# Substitutions in a Minibinder Directed at a Bacillus YolD-like Protein

The target was a YolD-like family protein from Bacillus.

Target sequence: MLRDRGTIKWTAMMLPEHVARLKHDLAETKKTDKPIIDQQQTEEFESTIAYAMSVNKSLTFSVYNSGNINQLKGFTQYINYEKKMLHIKDLSHETHFIILDDIVGVSYD

Starting binder sequence: QHHHPSEYNIKKLLNVLLNMFLYVIKKYKKKGKKLLKKFRIAIEKALKQGNPEEAIRIFFRFRRKIRQ

Predicted starting complex, target first:
Amino acid sequence: MLRDRGTIKWTAMMLPEHVARLKHDLAETKKTDKPIIDQQQTEEFESTIAYAMSVNKSLTFSVYNSGNINQLKGFTQYINYEKKMLHIKDLSHETHFIILDDIVGVSYD
Amino acid sequence: QHHHPSEYNIKKLLNVLLNMFLYVIKKYKKKGKKLLKKFRIAIEKALKQGNPEEAIRIFFRFRRKIRQ
């Protein structure tokens, strides 16, 4: 019966710094390869972006970064087509610089 | 489509497409005056007809021919 209370020592090994390390290790296992975007899909993204700019409509961008896909909602302010870089102002009025080749999805919502 | 672009939005799309096409001409070192004039006329016609999607398709059609 006293041996059951010894099991609590294993749960105490879940200290905050241990939890942070486990979360980091788990996040590393969730990394994905960059999706392959063909030419037709790229043209579709560019088309949506150009049209949304012209009608001042916000877009939600899915952006690949170092094994993760993150979402950014904002208004495309400028296309630097030479650098293939978008200037996107988010809803907090902060500007983000996103490489077109890193965009793996575009939607109106 | 339910959205009707305003006149200023049409001019903005024209400028976006022109700037994108100017870069394409520069990148592939084409003699650009005549080709840019043809491109401008084609997209202006589509925009006057209220067809911004056609103007965008025209850009990709012209870009594809330059890359060949």
């Amino acid at each position: 019966m006293l041996r059951d209370r010894g099991t609590i020592k294993w749960t105490a090994m879940m200290l905050p710094e241990h939890v942070a390390r486990l979360k980091h290790d788990l996040a590393e296992t969730k990394k994905t390869d960059k999706p392959i975007i063909d030419q037709q899909q790229t043209e579709e993204f560019e088309s949506t972006i150009a049209y949304a700019m012209s009608v001042n409509k916000s877009l939600t961008f899915s952006v690949y970064n170092s094994g993760n896909i993150n979402q950014l909602k904002g208004f495309t302010q400028y296309i630097n087509y030479e650098k293939k870089m978008l200037h996107i102002k988010d809803l907090s009025h902060e500007t983000h610089f996103i490489i077109l080749d890193d965009i793996v999805g575009v939607s109106y919502d | 489509q339910h959205h009707h672009p305003s006149e200023y939005n049409i001019k903005k799309l024209l400028n976006v497409l022109l700037n994108m096409f100017l870069y394409v001409i520069k990148k592939y070192k084409k003699k650009g005056k005549k080709l840019l004039k043809k491109f401008r006329i084609a997209i202006e016609k589509a925009l006057k007809q209220g067809n911004p999607e056609e103007a965008i398709r025209i850009f990709f059609r012209f870009r594809r021919k330059i890359r060949q």

All structures and binding effects described here were computed rather than measured, and experiments might show otherwise.

## 1. Valine 16 to asparagine and lysine 37 to proline

Changing valine 16 to asparagine and lysine 37 to proline in the binder was expected to lower affinity for the target. Neither this variant nor the starting design docked reliably, so contacts offered no explanation. Asparagine made helix 1 more polar, and proline may have disrupted helix 2.

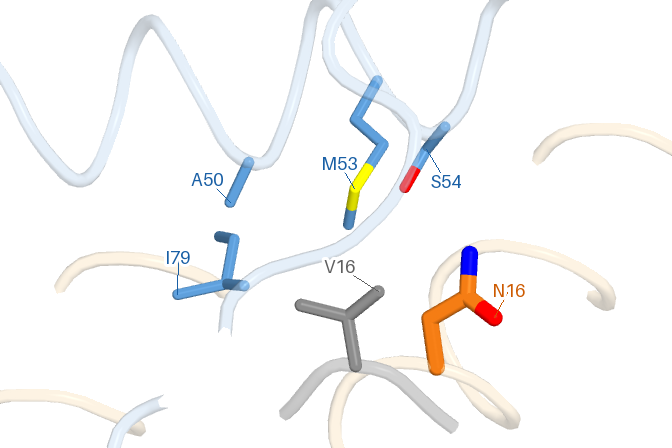
Valine 16 to asparagine, with the old side chain in gray, the new one in orange and target Ala50, Met53, Ser54 and Ile79 in blue. Only one of the repeated predictions is pictured each time, with dashes for its possible hydrogen bonds; the text counts only contacts that most of the models share.

## 2. Valine 16 to asparagine and asparagine 19 to serine

For valine 16 to asparagine with asparagine 19 to serine, the predicted verdict was an impaired binder. Both substitutions lay in helix 1, and the binding mode remained too uncertain to assign contacts to either.

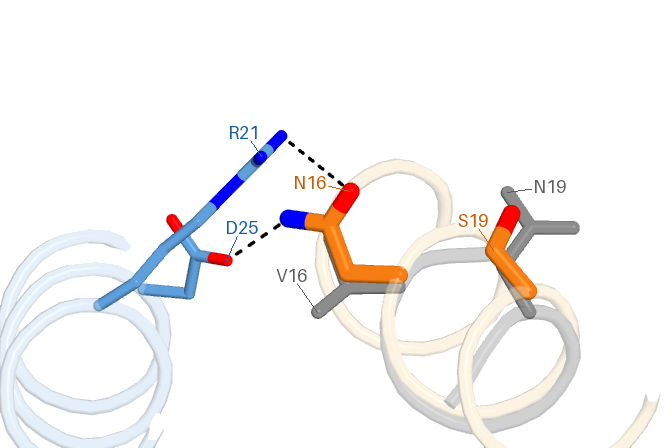
Valine 16 to asparagine and asparagine 19 to serine near target Arg21 and Asp25, with the old binder superposed on the new pose.

## 3. Valine 16 to asparagine

Valine 16 to asparagine alone seemed, by prediction, unfavorable to binding. No dependable contacts emerged, but the isolated substitution suggested a preference for a nonpolar side chain here.

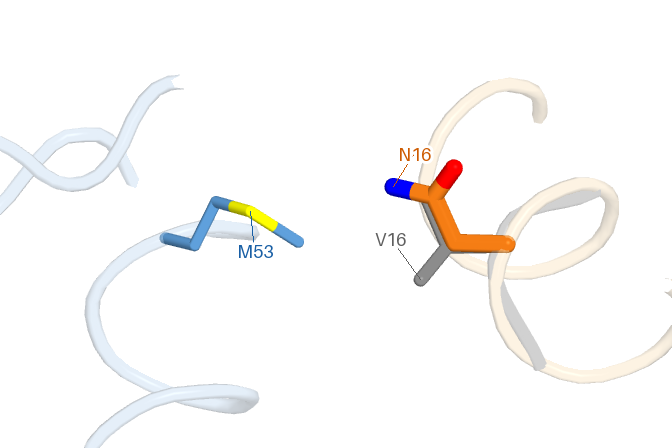
Valine 16 to asparagine near target Met53, with the old binder superposed on the new pose.

## 4. Leucine 13 to glycine

Changing leucine 13 to glycine was expected to reduce affinity. The binder's placement was again unresolved. Glycine removes hydrophobic bulk and makes the backbone more flexible, so it may have destabilized helix 1.

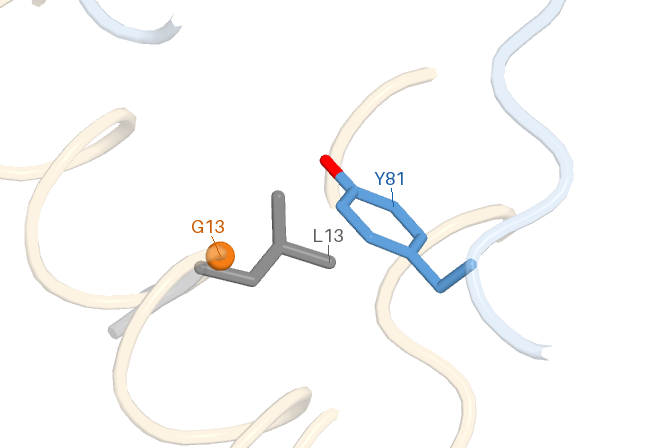
Leucine 13 to glycine near target Tyr81, with the old binder overlaid on the new pose.

## 5. Asparagine 9 to tyrosine and arginine 63 to asparagine

The variant combining asparagine 9 to tyrosine with arginine 63 to asparagine was predicted to be a poorer binder than the starting design. Helix 1 gained an aromatic ring and helix 3 lost a positive charge, but without a reliable complex the contacts could not explain the result.

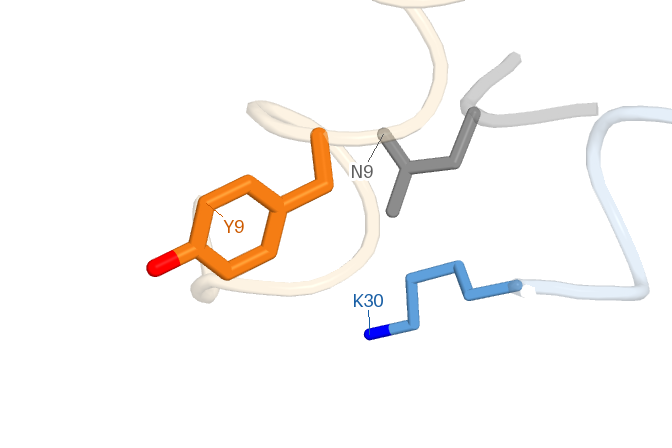
Asparagine 9 to tyrosine near target Lys30, with the old binder overlaid on the new pose.

## 6. Glutamate 44 to lysine and glutamate 53 to lysine

Glutamate 44 to lysine and glutamate 53 to lysine together appeared highly favorable to predicted binding, and the variant became the running best. A well-defined complex emerged for the first time. Binder Lys53, in helix 3, rested against target Tyr51, whereas Lys44, in helix 2, made no persistent contact.

Lysine can lay its aliphatic stem along an aromatic ring. Replacing two negative charges with positive ones may also have suited a target surface bearing Glu43, Glu46 and Glu82. Because the substitutions came together, neither could be credited alone.

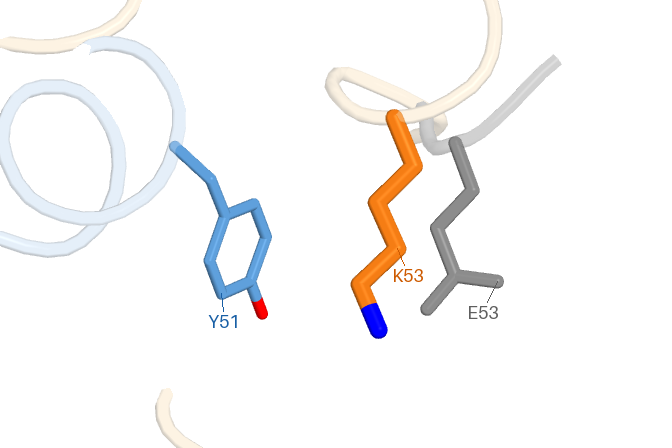
Glutamate 53 to lysine beside target Tyr51.

## 7. Asparagine 9 to histidine and asparagine 19 to isoleucine

Changing asparagine 9 to histidine and asparagine 19 to isoleucine was expected to lower affinity sharply. In the running best, binder Asn9 lay against target Ser54 and binder Asn19 only grazed target Tyr78. The variant no longer docked reliably. The histidine ring may have been too bulky beside Ser54, although its effect could not be separated from that of the isoleucine.

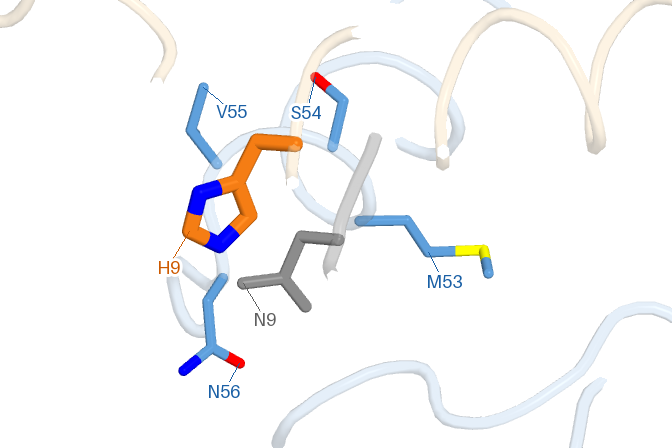
Asparagine 9 to histidine near target Met53, Ser54, Val55 and Asn56.

## 8. Valine 16 to asparagine in the running best

For valine 16 to asparagine, now alongside both new lysines, the computed verdict was a severely impaired binder. Binder Val16 had nestled among target Met53, Tyr78 and Ile79, and with asparagine the defined binding mode disappeared. Burying an amide without hydrogen-bond partners is costly, so this patch probably required a hydrophobic side chain, in agreement with variant 3.

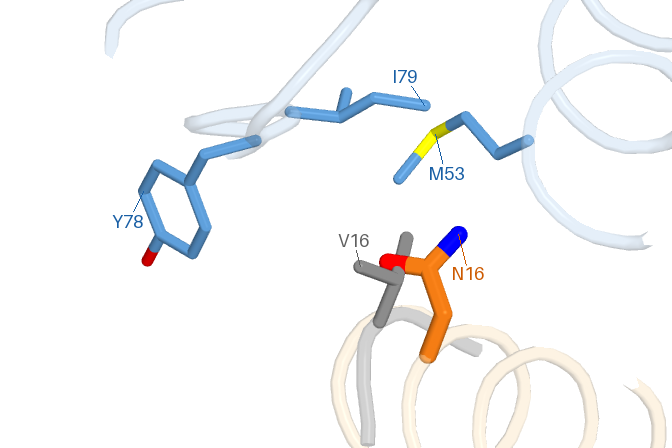
Valine 16 to asparagine beside target Met53, Tyr78 and Ile79.

## 9. Lysine 53 to arginine

Lysine 53 to arginine, placed in the running best, seemed favorable to modelled binding and was carried forward with Lys44. Binder Arg53 lay against target Tyr51 just as lysine had, so no new partner accounted for the gain. Its flat guanidinium group may have met the ring more fully. Such a cation–π interaction would also be consistent with the poorer showing of the designs carrying glutamate here.

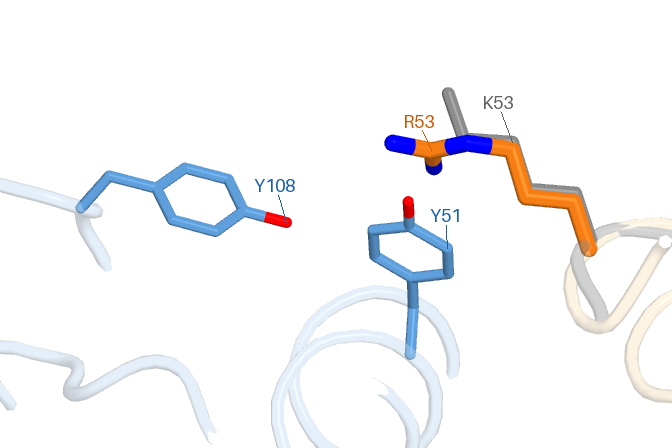
Lysine 53 to arginine with target Tyr51 and Tyr108.

## 10. Isoleucine 66 to valine

Changing isoleucine 66 to valine was expected to weaken affinity greatly. Neither residue, late in helix 3, held a steady contact with the target, yet the binder shifted. Its Arg64 gained packing against target Glu43, while its Leu13 parted from target Ala50 and its Val16 from target Tyr78 and Ile79. The smaller side chain may have altered the binder's internal packing and so displaced helix 1.

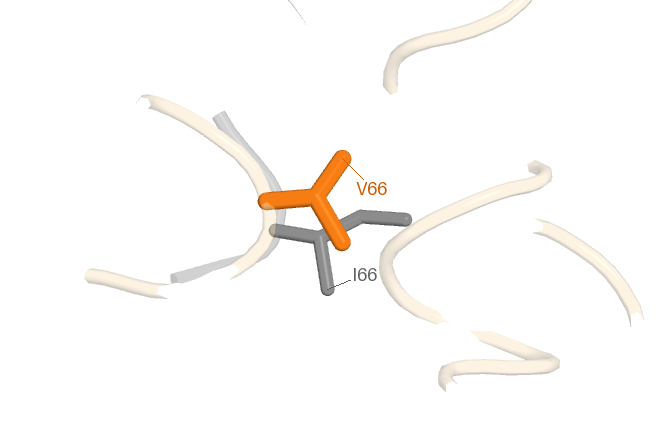
Isoleucine 66 to valine, with no target residue close enough to be drawn.

## 11. Serine 6 to proline and phenylalanine 60 to isoleucine

The variant pairing serine 6 to proline with phenylalanine 60 to isoleucine was predicted to be a much poorer binder. Binder Ser6, in a loop, had no lasting contact, whereas Phe60, in helix 3, had covered target Glu43, Glu46 and Ser47. The variant could not be placed with confidence. Isoleucine probably failed to replace the ring's broad surface, although the proline may also have contributed.

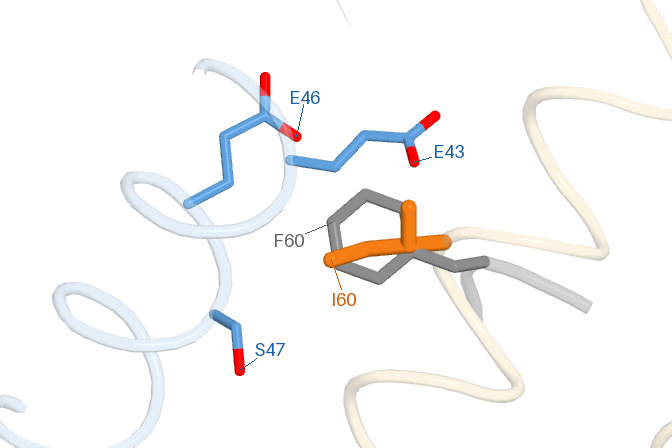
Phenylalanine 60 to isoleucine beside target Glu43, Glu46 and Ser47.

## 12. Leucine 13 to methionine and tyrosine 23 to phenylalanine

Leucine 13 to methionine with tyrosine 23 to phenylalanine appeared strongly unfavorable to predicted binding. In binder helix 1, Leu13 had fitted against target Ala50, Met53 and Ser54, and Tyr23 against target Tyr81 and Glu82. Although both substitutions were conservative, the complex became uncertain. The flexibility of methionine, the loss of the tyrosine hydroxyl, or both could have been responsible.

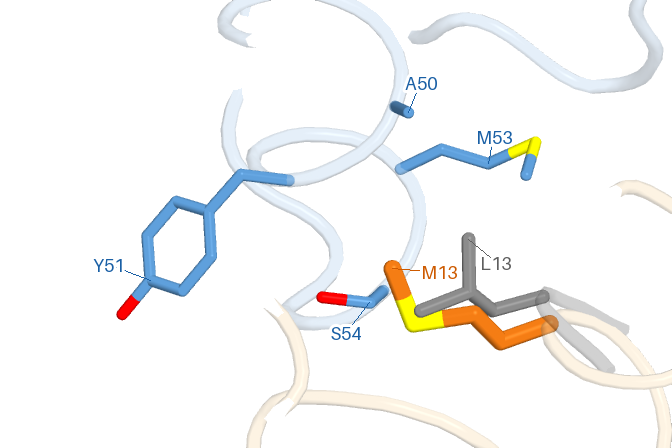
Leucine 13 to methionine near target Ala50, Tyr51, Met53 and Ser54, with the variant superposed on the earlier design's pose.

## 13. Lysine 26 to leucine

Changing lysine 26 to leucine was expected to cause a large drop in affinity. This helix 1 position had no stable target contact before or afterwards, but binder Val16 lost touch with target Met53 and Tyr78. Removing a positive charge may have weakened longer-range attraction to the acidic site, though the contacts did not establish this.

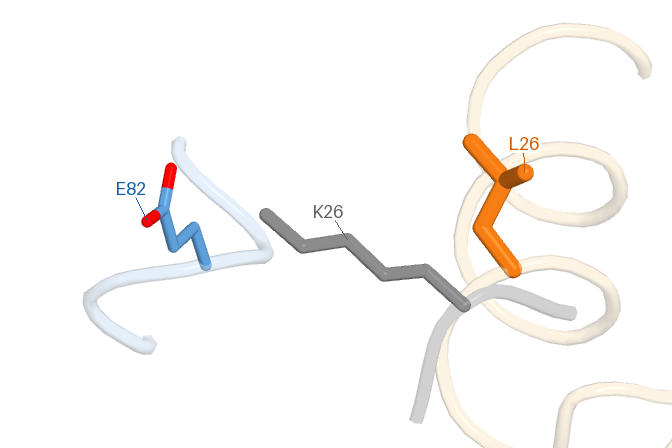
Lysine 26 to leucine near target Glu82.

## 14. Proline 5 to glutamate

For proline 5 to glutamate, the predicted verdict was a greatly impaired binder. The loop proline had made no regular contact, whereas Glu5 hydrogen-bonded to target Tyr51, and the binder moved. Its Asn9 exchanged packing against target Ser54 for a hydrogen bond between their backbones, and its Lys12 hydrogen-bonded to the backbone of target Met53. Meanwhile, binder Val16 separated from target Tyr78 and Ile79. The new polar contacts apparently did not compensate for the lost hydrophobic ones.

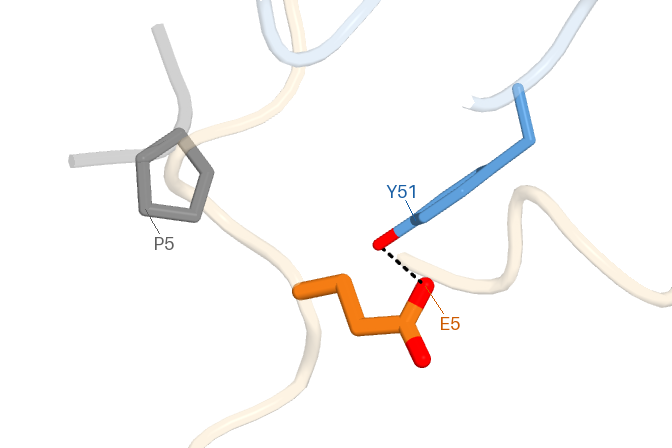
Proline 5 to glutamate beside target Tyr51, with the old binder superposed on the new pose.

## 15. Asparagine 51 to lysine

Asparagine 51 to lysine seemed highly unfavorable to computed binding. Neither side chain, in the loop before helix 3, engaged the target consistently, and the contacts did not reveal why binder Val16 drew away from target Tyr78. Added positive charge was evidently not helpful everywhere.

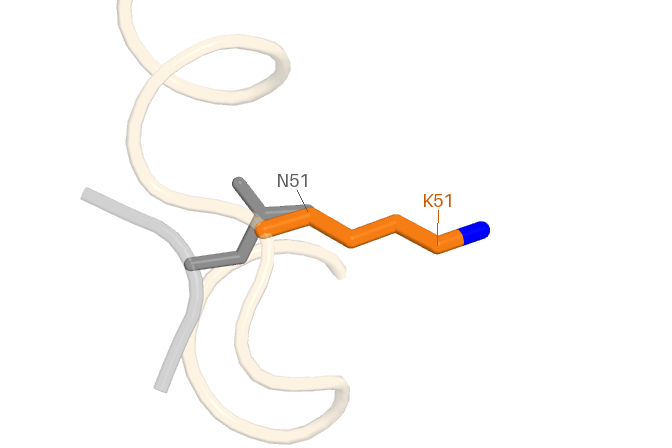
Asparagine 51 to lysine, with no target residue near enough to be shown.

## 16. Isoleucine 56 to arginine

Changing isoleucine 56 to arginine was expected to reduce affinity steeply. Binder Ile56, in helix 3, had sat against target Ser47, Ala50 and Tyr51, and the variant had no dependable binding mode. A long, charged side chain was probably ill suited to this largely nonpolar patch.

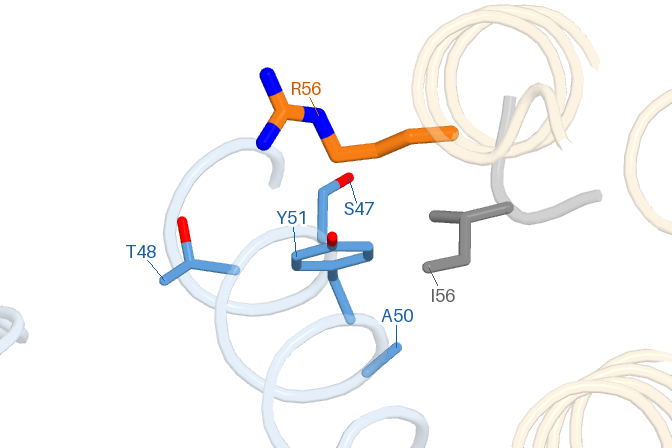
Isoleucine 56 to arginine beside target Ser47, Thr48, Ala50 and Tyr51.

## The final design and the target's preferences

The overall best was variant 9, which differed from the start by glutamate 44 to lysine and glutamate 53 to arginine. It was predicted to bind far better than the starting design, through a confidently modelled interface.

Final binder sequence: QHHHPSEYNIKKLLNVLLNMFLYVIKKYKKKGKKLLKKFRIAIKKALKQGNPREAIRIFFRFRRKIRQ

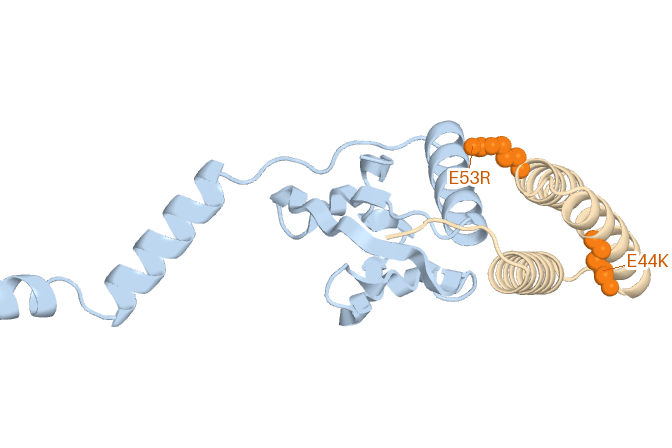
The final complex, with the target in pale blue, the binder in pale orange and the side chains that differ from the start as orange spheres.

The predictions favored a binder that met the target with helices 1 and 3. Helix 1 presented the branched hydrophobic residues Leu13, against target Ala50, Met53 and Ser54, and Val16, against target Met53, Tyr78 and Ile79. Binder Asn9 and Lys12 bordered this patch, while Met20, Tyr23 and Val24, together with Phe59 of helix 3, gathered around target Tyr81.

In helix 3, the favored arrangement placed Pro52 and a cation at position 53, preferably arginine, against target Tyr51. It kept a nonpolar isoleucine at position 56 and an aromatic ring at position 60. Binder Arg63 formed salt bridges with target Glu43 and Glu46 and a hydrogen bond to Tyr81, and binder Arg64 also paired with Glu43.

The predictions disfavored polar or charged replacements at positions 16 and 56, glycine at position 13, and the original pair of glutamates at positions 44 and 53. They also argued against substitutions, even outside the interface, that loosened the contact between binder Val16 and the target's hydrophobic patch.